# Designing a minibinder for a bacterial HPt domain-containing protein

Target, a bacterial HPt domain-containing protein: MIMNLKDCYTKFGGDFDEVLGRLRREQTVQKFVYKFLDDKSFLLFEASMEDKNYEEALRAVHTLKGVCQNLSFTRLFKSSSLVTKALKENDWNKAVDMMPQLSKDYYETINAIEELNNSKEE

Starting minibinder: MLSEEEAIEEALRRIERVLEELRVRRAVRAVLPGNVLLEARLEGGFVYFRFENEFGGVELFSIWNPAIVSEEDVLEVARDLLRAVREKAREARR

This is the structural model for those sequences.
Amino acid sequence: MIMNLKDCYTKFGGDFDEVLGRLRREQTVQKFVYKFLDDKSFLLFEASMEDKNYEEALRAVHTLKGVCQNLSFTRLFKSSSLVTKALKENDWNKAVDMMPQLSKDYYETINAIEELNNSKEE
Amino acid sequence: MLSEEEAIEEALRRIERVLEELRVRRAVRAVLPGNVLLEARLEGGFVYFRFENEFGGVELFSIWNPAIVSEEDVLEVARDLLRAVREKAREARR
Repeated sequence: MIMNLKDCYTKFGGDFDEVLGRLRREQTVQKFVYKFLDDKSFLLFEASMEDKNYEEALRAVHTLKGVCQNLSFTRLFKSSSLVTKALKENDWNKAVDMMPQLSKDYYETINAIEELNNSKEE
Repeated sequence: MLSEEEAIEEALRRIERVLEELRVRRAVRAVLPGNVLLEARLEGGFVYFRFENEFGGVELFSIWNPAIVSEEDVLEVARDLLRAVREKAREARR
């Protein structure tokens, strides 16, 4: 069971010490981590890839990458960075090949944050 | 002239106006109390802030679209970054 932000970051492979150093307060980090649950960039990226709208897919995954960098979601930042690079190089097949890992990292992040949020509602 | 706390509060009020200006302009520059340069821009749904003191010390922050992240959240982080960039200036004076 995830009981605090540090455990949450460990579970999804983030760098809690890094983000705490940048945002100064754990309460500030927690607030922004919860706001990530409202971020729509991953879902927009998936929809855009399905429609083969690679320009919009690039914008969406680039946004996701930036959010991950800002919050020190290190594992998801790495997988989103690889997809961003593939789309910038117009290597659509490579981007598609990388989507399973990106999706796995995304949902591990979301699920950990939701678990933390649900434990606080009790 | 101004205490550090008064300078930070004045800077935050100016940042409130910068956030309003970003709604109609993609980039805004402002000089804040203590010779801190603020460069703010709106790109790809992100608001980016760059605070630079007179000795070249920098604090950077990016944040989601203001429609998702409240102005209060932005100002809270900005306060902490302003303190940090001003501390860097004090260290550089040594």

Every structure and binding outcome here is a computational prediction, with no experimental measurement behind it.

## D to T at position 73

Problem: Can a neutral threonine replace this aspartate in the binder's second helix?

Solution: The mutant ranks lower than the starting design, which stays the running best. D73 forms salt bridges with target K31 and K35 and rests against F32. T73 has no reliable modelled placement, but losing the negative charge is a likely cost.

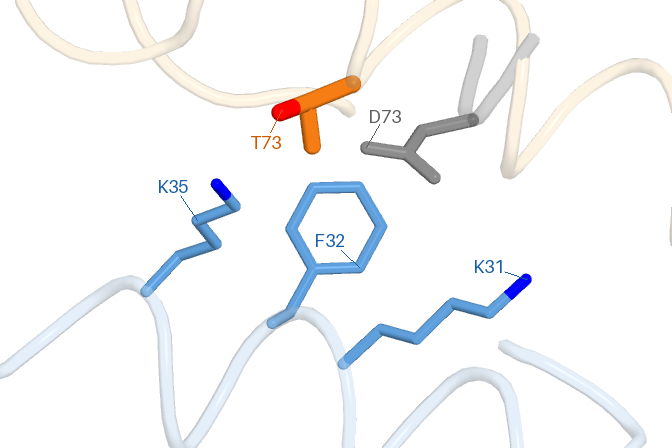
D to T at position 73, with the old side chain gray, the new one orange and target K31, F32 and K35 blue. Dashes in these pictures mark polar contacts in a single prediction; the description keeps to bonds found in a majority of the models.

## R to W at position 83

Problem: What does tryptophan do farther along the same helix?

Solution: Predicted affinity is about the same, so R83 stays. That arginine sits near target R25, another positive charge. Removing the possible repulsion brings no evident benefit, and the mutant's uncertain pose leaves the reason open.

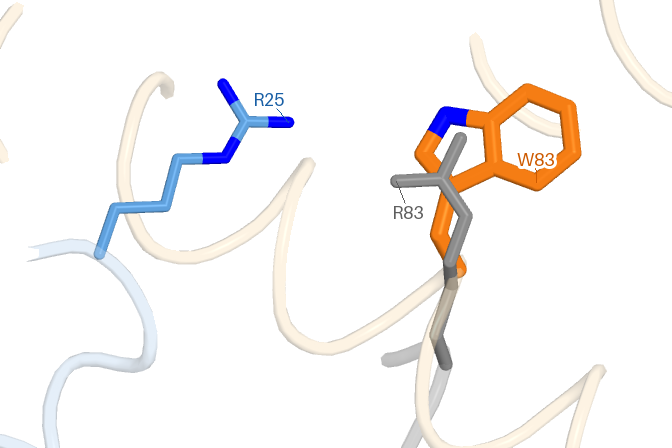
R to W at position 83, beside target R25.

## D to Y at position 73

Problem: Does an aromatic side chain suit binder position 73?

Solution: Predicted affinity is lower. Tyrosine could in principle pack against target F32, though no dependable pose supports that. Like threonine, it cannot form salt bridges with K31 and K35, so both results suggest that charge matters here.

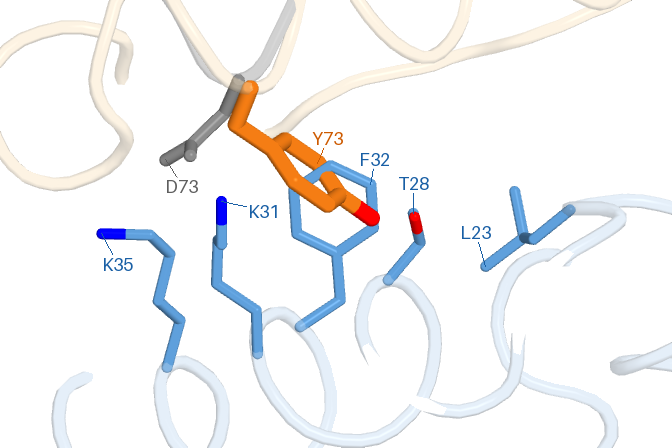
D to Y at position 73, overlaid on the earlier pose with target L23, T28, K31, F32 and K35.

## F to A at position 46, I to A at 63, I to M at 68, L to P at 81

Problem: How do two strand alanines combine with a loop methionine and a helix proline?

Solution: Together they rank lower. Binder F46 covers target G66 and V67, and I63 meets target F32, while I68 and L81 only graze the target. Alanines remove hydrophobic bulk and proline can distort a helix, but the new contacts are unclear and no substitution can be singled out.

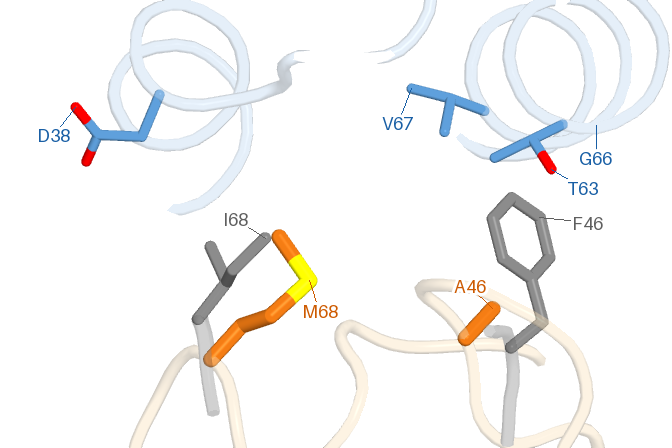
F to A at position 46 and I to M at 68, overlaid on the earlier pose with target D38, T63, G66 and V67.

## I to L at position 68, E to A at 71, R to Q at 94

Problem: What comes of swapping a loop side chain for its isomer and removing charges from the second helix and the tail?

Solution: This mutant ranks lower. Binder I68 only brushes target K35, and E71 and R94 make no lasting target contact. The old contacts do not explain the drop, and the new ones cannot be assigned.

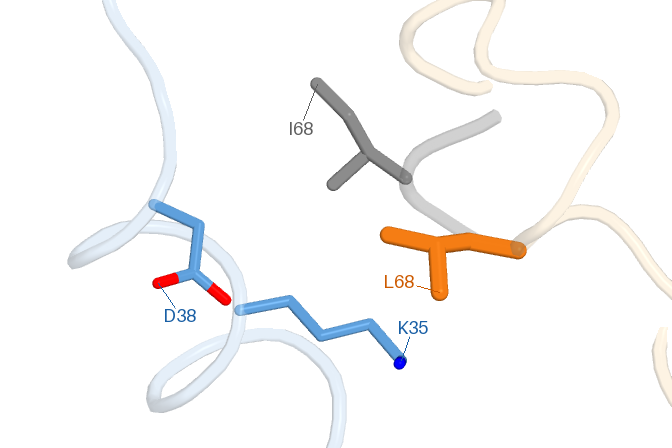
I to L at position 68, overlaid on the earlier pose with target K35 and D38.

## L to K at position 60

Problem: How does lysine fare in the binder's fourth strand?

Solution: It lowers predicted affinity. L60 has no consistent target partner and the mutant's pose is uncertain, so contacts offer no explanation. Added positive charge may be unwelcome near a site rich in arginine and lysine.

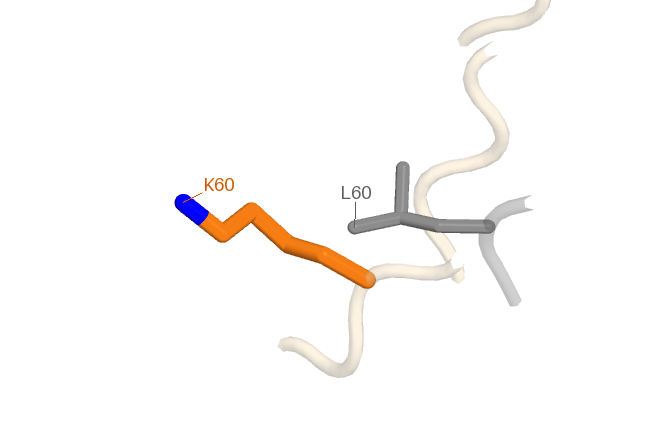
L to K at position 60, with no target residue near enough to draw.

## L to E at position 60, W to I at 64, A to V at 84

Problem: What if that strand takes glutamate and isoleucine, and the second helix takes valine?

Solution: The combination ranks lower. Binder W64 lies against target V67 and L71, whereas A84 just reaches target R24 and L60 has no regular contact. Losing the broad tryptophan ring is a plausible cause, though it is not tested alone and the mutant cannot be placed reliably.

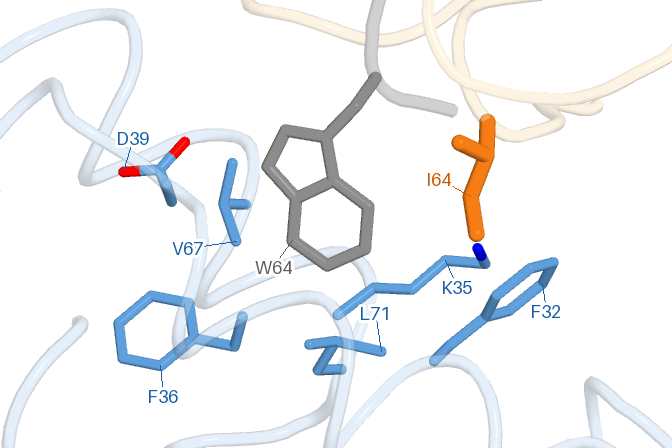
W to I at position 64, overlaid on the earlier pose with target F32, K35, F36, D39, V67 and L71.

## F to G at position 61

Problem: What happens when a fourth-strand side chain is removed entirely?

Solution: Predicted affinity is lower. Binder F61 makes hydrophobic contact with target L23. Glycine has no ring to offer and may also loosen the strand, and without a trustworthy pose these explanations cannot be separated.

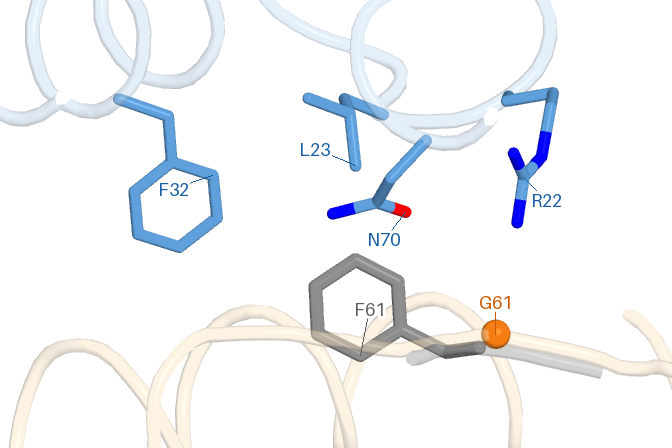
F to G at position 61, overlaid on the earlier pose with target R22, L23, F32 and N70.

## E to D at position 59

Problem: Does the length of this fourth-strand acid matter?

Solution: The ranking is essentially unchanged, and E59 stays. It forms a salt bridge with target R24. Aspartate keeps the charge with less reach, so the bridge may survive or may matter little. The model does not settle which.

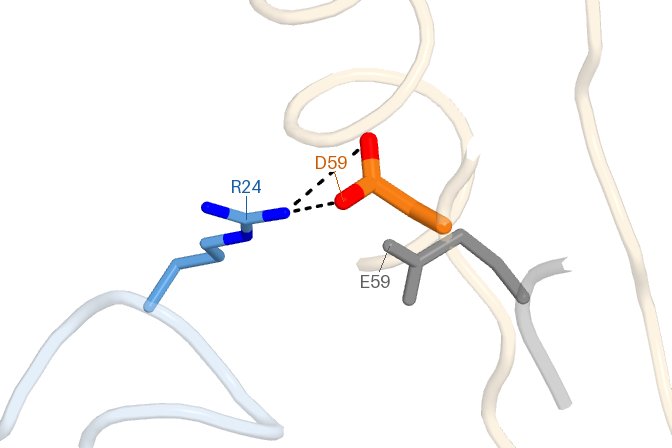
E to D at position 59, beside target R24.

## F to I at position 46, L to D at 60, S to P at 62, V to L at 74

Problem: How does the binder respond to three strand substitutions and one in its second helix?

Solution: It ranks lower. Binder F46 gives up the ring that meets target G66 and V67, while S62 only skims target R22 and N70, and L60 and V74 lack stable contacts. Proline could also interrupt the sheet's hydrogen bonds, but the pose is unresolved and the cause may be shared.

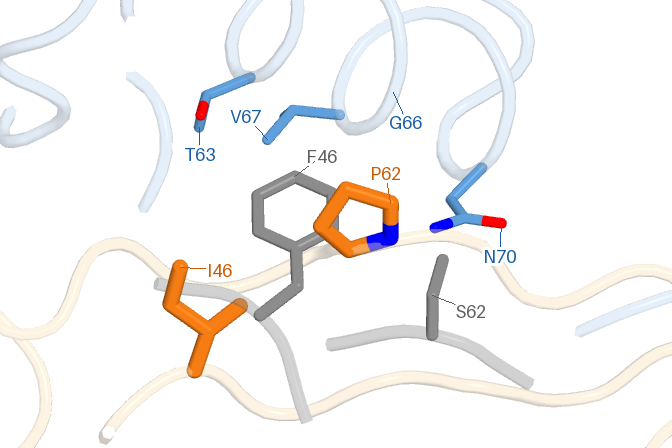
F to I at position 46 and S to P at 62, with target T63, G66, V67 and N70.

## G to D at position 44, S to G at 62, I to L at 68

Problem: What do two loop substitutions do alongside a fourth-strand glycine?

Solution: The mutant ranks higher and becomes the running best, carrying all three forward. Where G44 had no steady partner, D44 hydrogen-bonds to target H62 and packs against it. The light touch of S62 gives way to a backbone hydrogen bond from G62 to target N70. L68 likewise bonds through its backbone to target K35, and it rests on D38 and D39. Binder R83 also no longer sits close to target R25.

The added hydrogen bonds plausibly help, but no substitution earns the credit alone. L68, after all, also appears in an earlier mutant that ranks lower.

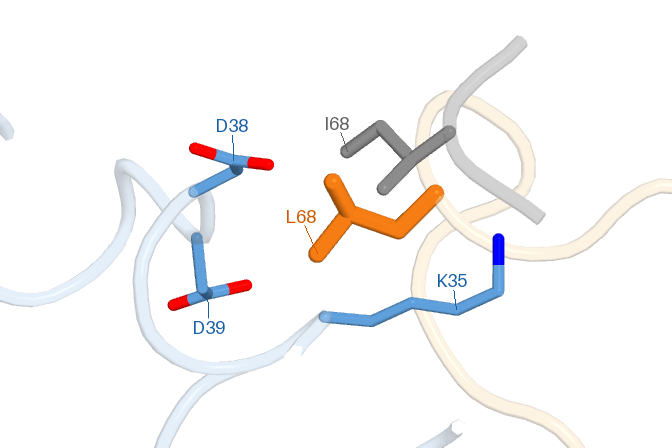
I to L at position 68, with target K35, D38 and D39.

## D to E at position 44, E to Y at 76, V to I at 77, L to A at 81

Problem: What follows from lengthening the loop acid and resurfacing the second helix?

Solution: Predicted affinity falls below the running best. There, D44 bonds to target H62, E76 forms salt bridges with target R25 and K31, V77 meets target L23 and F32, and L81 leans on target R24. Tyrosine cannot keep those bridges, but with the new pose in doubt, any of these substitutions could contribute.

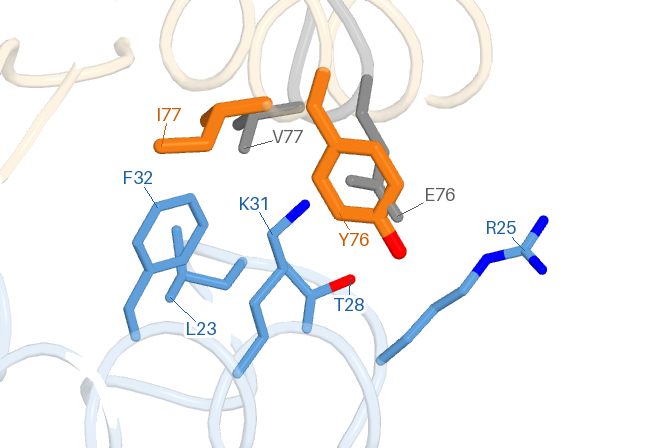
E to Y at position 76 and V to I at 77, with target L23, R25, T28, K31 and F32.

## L to A at position 60, E to A at 71, L to N at 81

Problem: How does a fourth-strand alanine pair with alanine and asparagine in the second helix?

Solution: This mutant ranks far lower. Of the replaced residues, only L81 has a substantial contact, against target R24, while L60 grazes target R22. That makes the polar N81 a suspect, although no clear pose emerges and the substitutions are not separated.

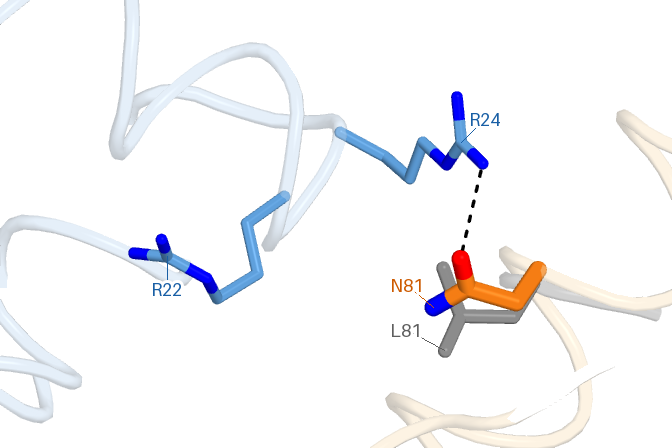
L to N at position 81, with target R22 and R24.

## V to I at position 47, E to A at 59, I to V at 63, P to N at 66

Problem: What is the effect of three strand substitutions plus the replacement of a loop proline?

Solution: Predicted affinity is far higher, and all four enter the running best. In the previous best, I63 only brushes target N70, whereas V63 packs against target F32. Positions 47, 59 and 66 have no persistent contact before or after, E59 having already lost its salt bridge.

Elsewhere, binder Y48 gains a hydrogen bond to target N70, and W64 gains packing against target K35 and F36. Binder D73 and V77 lose their packing with target F32 and L23, respectively. The interface seems to settle differently, a change that cannot be traced to one substitution.

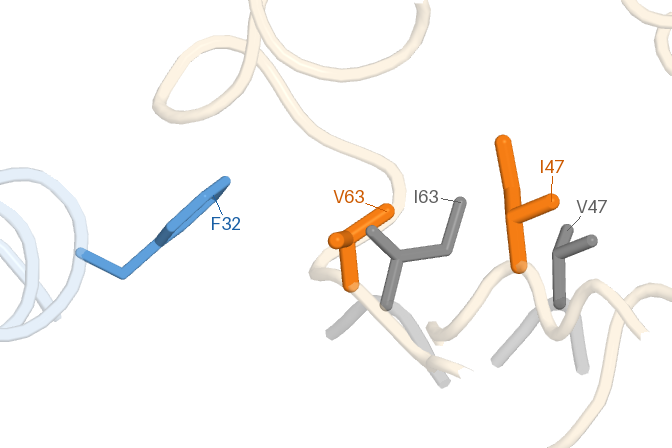
I to V at position 63 and V to I at 47, with target F32.

## L to N at position 81

Problem: What does this second-helix asparagine do on its own?

Solution: It ranks far lower than the running best. L81 now only skims target R22 and R24, while N81 hydrogen-bonds to the R22 backbone and to R24, and packs against R24 too. Binder F46, D73 and V77 also pick up packing, but F46 leaves target T63 and W64 loses a hydrogen bond to target D39.

New hydrogen bonds do not guarantee higher predicted affinity. These may fail to repay the cost of stripping water from asparagine, or leucine may help support the binder's fold.

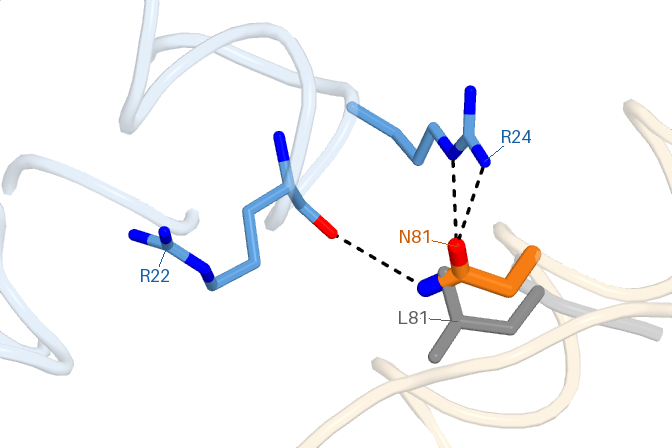
L to N at position 81, beside target R22 and R24.

## F to M at position 46

Problem: Can methionine stand in for the ring on the third strand?

Solution: Predicted affinity is higher, and M46 joins the running best. It covers the same target residues as F46, namely T63, G66 and V67. Nearby, binder E43 gains packing with target H62, D44 with target R59, and the G45 backbone hydrogen-bonds to target T63, although Y48 loses its bond to target N70. A flexible hydrophobic chain may let the neighboring loop fit the target helix more closely.

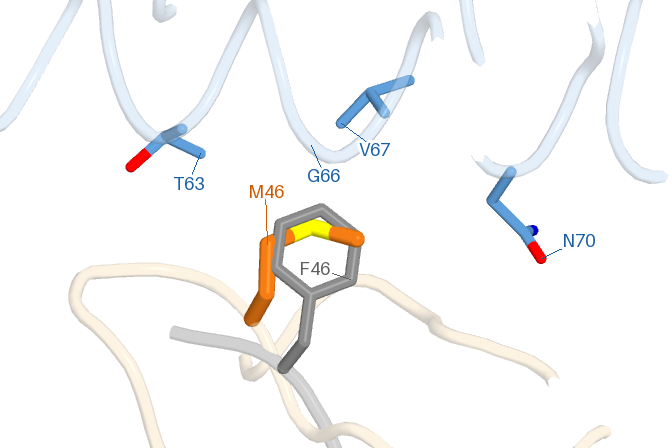
F to M at position 46, with target T63, G66, V67 and N70.

## L to T at position 68, D to P at 73, E to S at 76

Problem: What if the loop takes threonine while the second helix takes proline and serine?

Solution: The result ranks far lower. Binder D73 pairs with target K31 and K35, E76 with target R25 and K31, and L68 lies against target D38 and D39. The mutant has no convincing pose. Losing both acids probably hurts, and a helix proline and a smaller loop side chain may add to the cost.

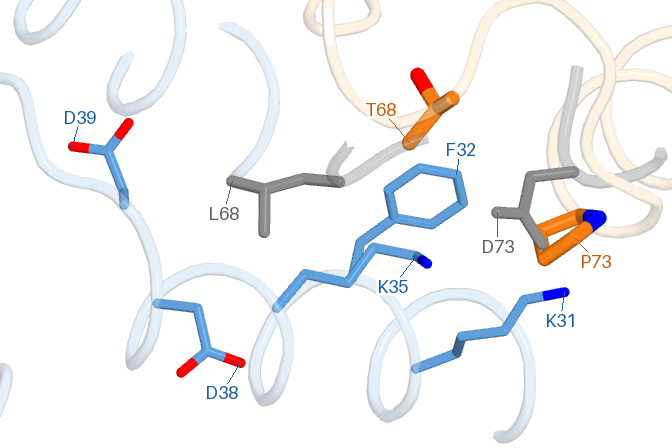
D to P at position 73 and L to T at 68, overlaid on the earlier pose with target K31, F32, K35, D38 and D39.

## V to I at position 18, F to G at 55, G to A at 62

Problem: How does a fourth-strand alanine fare with substitutions in the first helix and a loop?

Solution: Predicted affinity is lower, so none is kept. A62 retains the backbone hydrogen bond to target N70 and adds packing there, but binder M46 loses contact with target G66. The extra methyl may nudge the sheet. Positions 18 and 55 have no steady target contact in either design, yet could act through the fold.

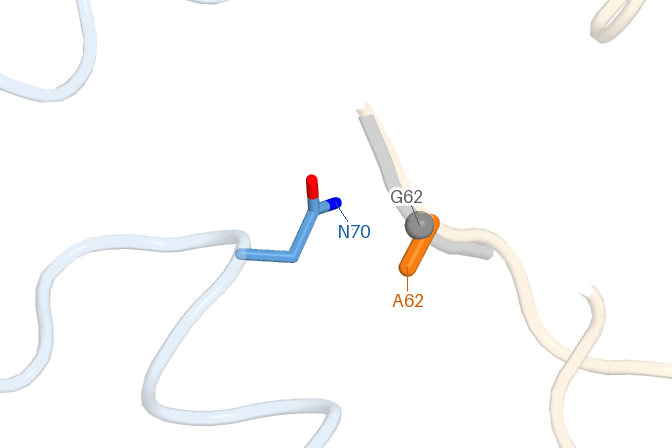
G to A at position 62, beside target N70.

## The final design

The overall best is the mutant that introduces M46, and it ranks far higher than the start. It carries D44, M46, I47, A59, G62, V63, N66 and L68, and its interface is predicted with confidence.

Final sequence: MLSEEEAIEEALRRIERVLEELRVRRAVRAVLPGNVLLEARLEDGMIYFRFENEFGGVALFGVWNNALVSEEDVLEVARDLLRAVREKAREARR

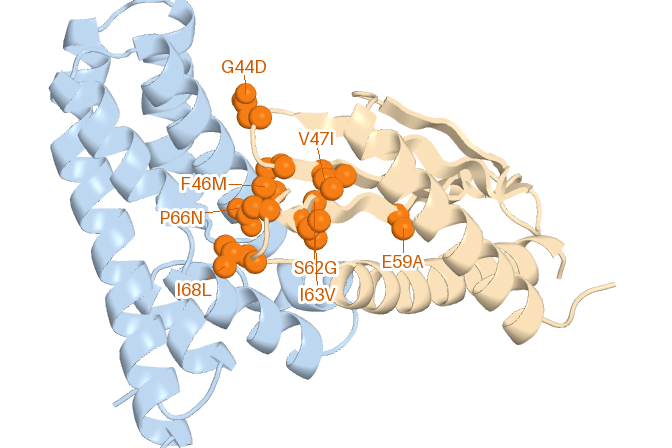
The final complex, with the target pale blue, the binder pale orange and side chains that differ from the start as orange spheres.

## What this target wants from a binder

The predictions favor acids along the binder's second helix, facing the target's basic patch. D73 pairs with target K31 and K35, E76 with target R25 and K31, and D80 with target R25. The evidence is most direct at position 73, where both neutral replacements tested alone rank lower.

They also favor well-fitted hydrophobic side chains: a flexible M46 over target T63, G66 and V67, compact V63 and V77 against target F32, and a broad W64 spanning target F32, K35, F36, D39 and V67. Around these, binder E43 and D44 hydrogen-bond to target H62, while the backbones of G45, G62 and L68 bond to target T63, N70 and K35, respectively.

The predictions argue against neutralizing D73, stripping F61 to glycine, placing lysine at position 60 and, especially, replacing L81 with asparagine. Every mutant that adds proline to a helix or strand also ranks lower, though always with other substitutions. Even residues that scarcely meet the target, such as L60 and L81, appear worth preserving.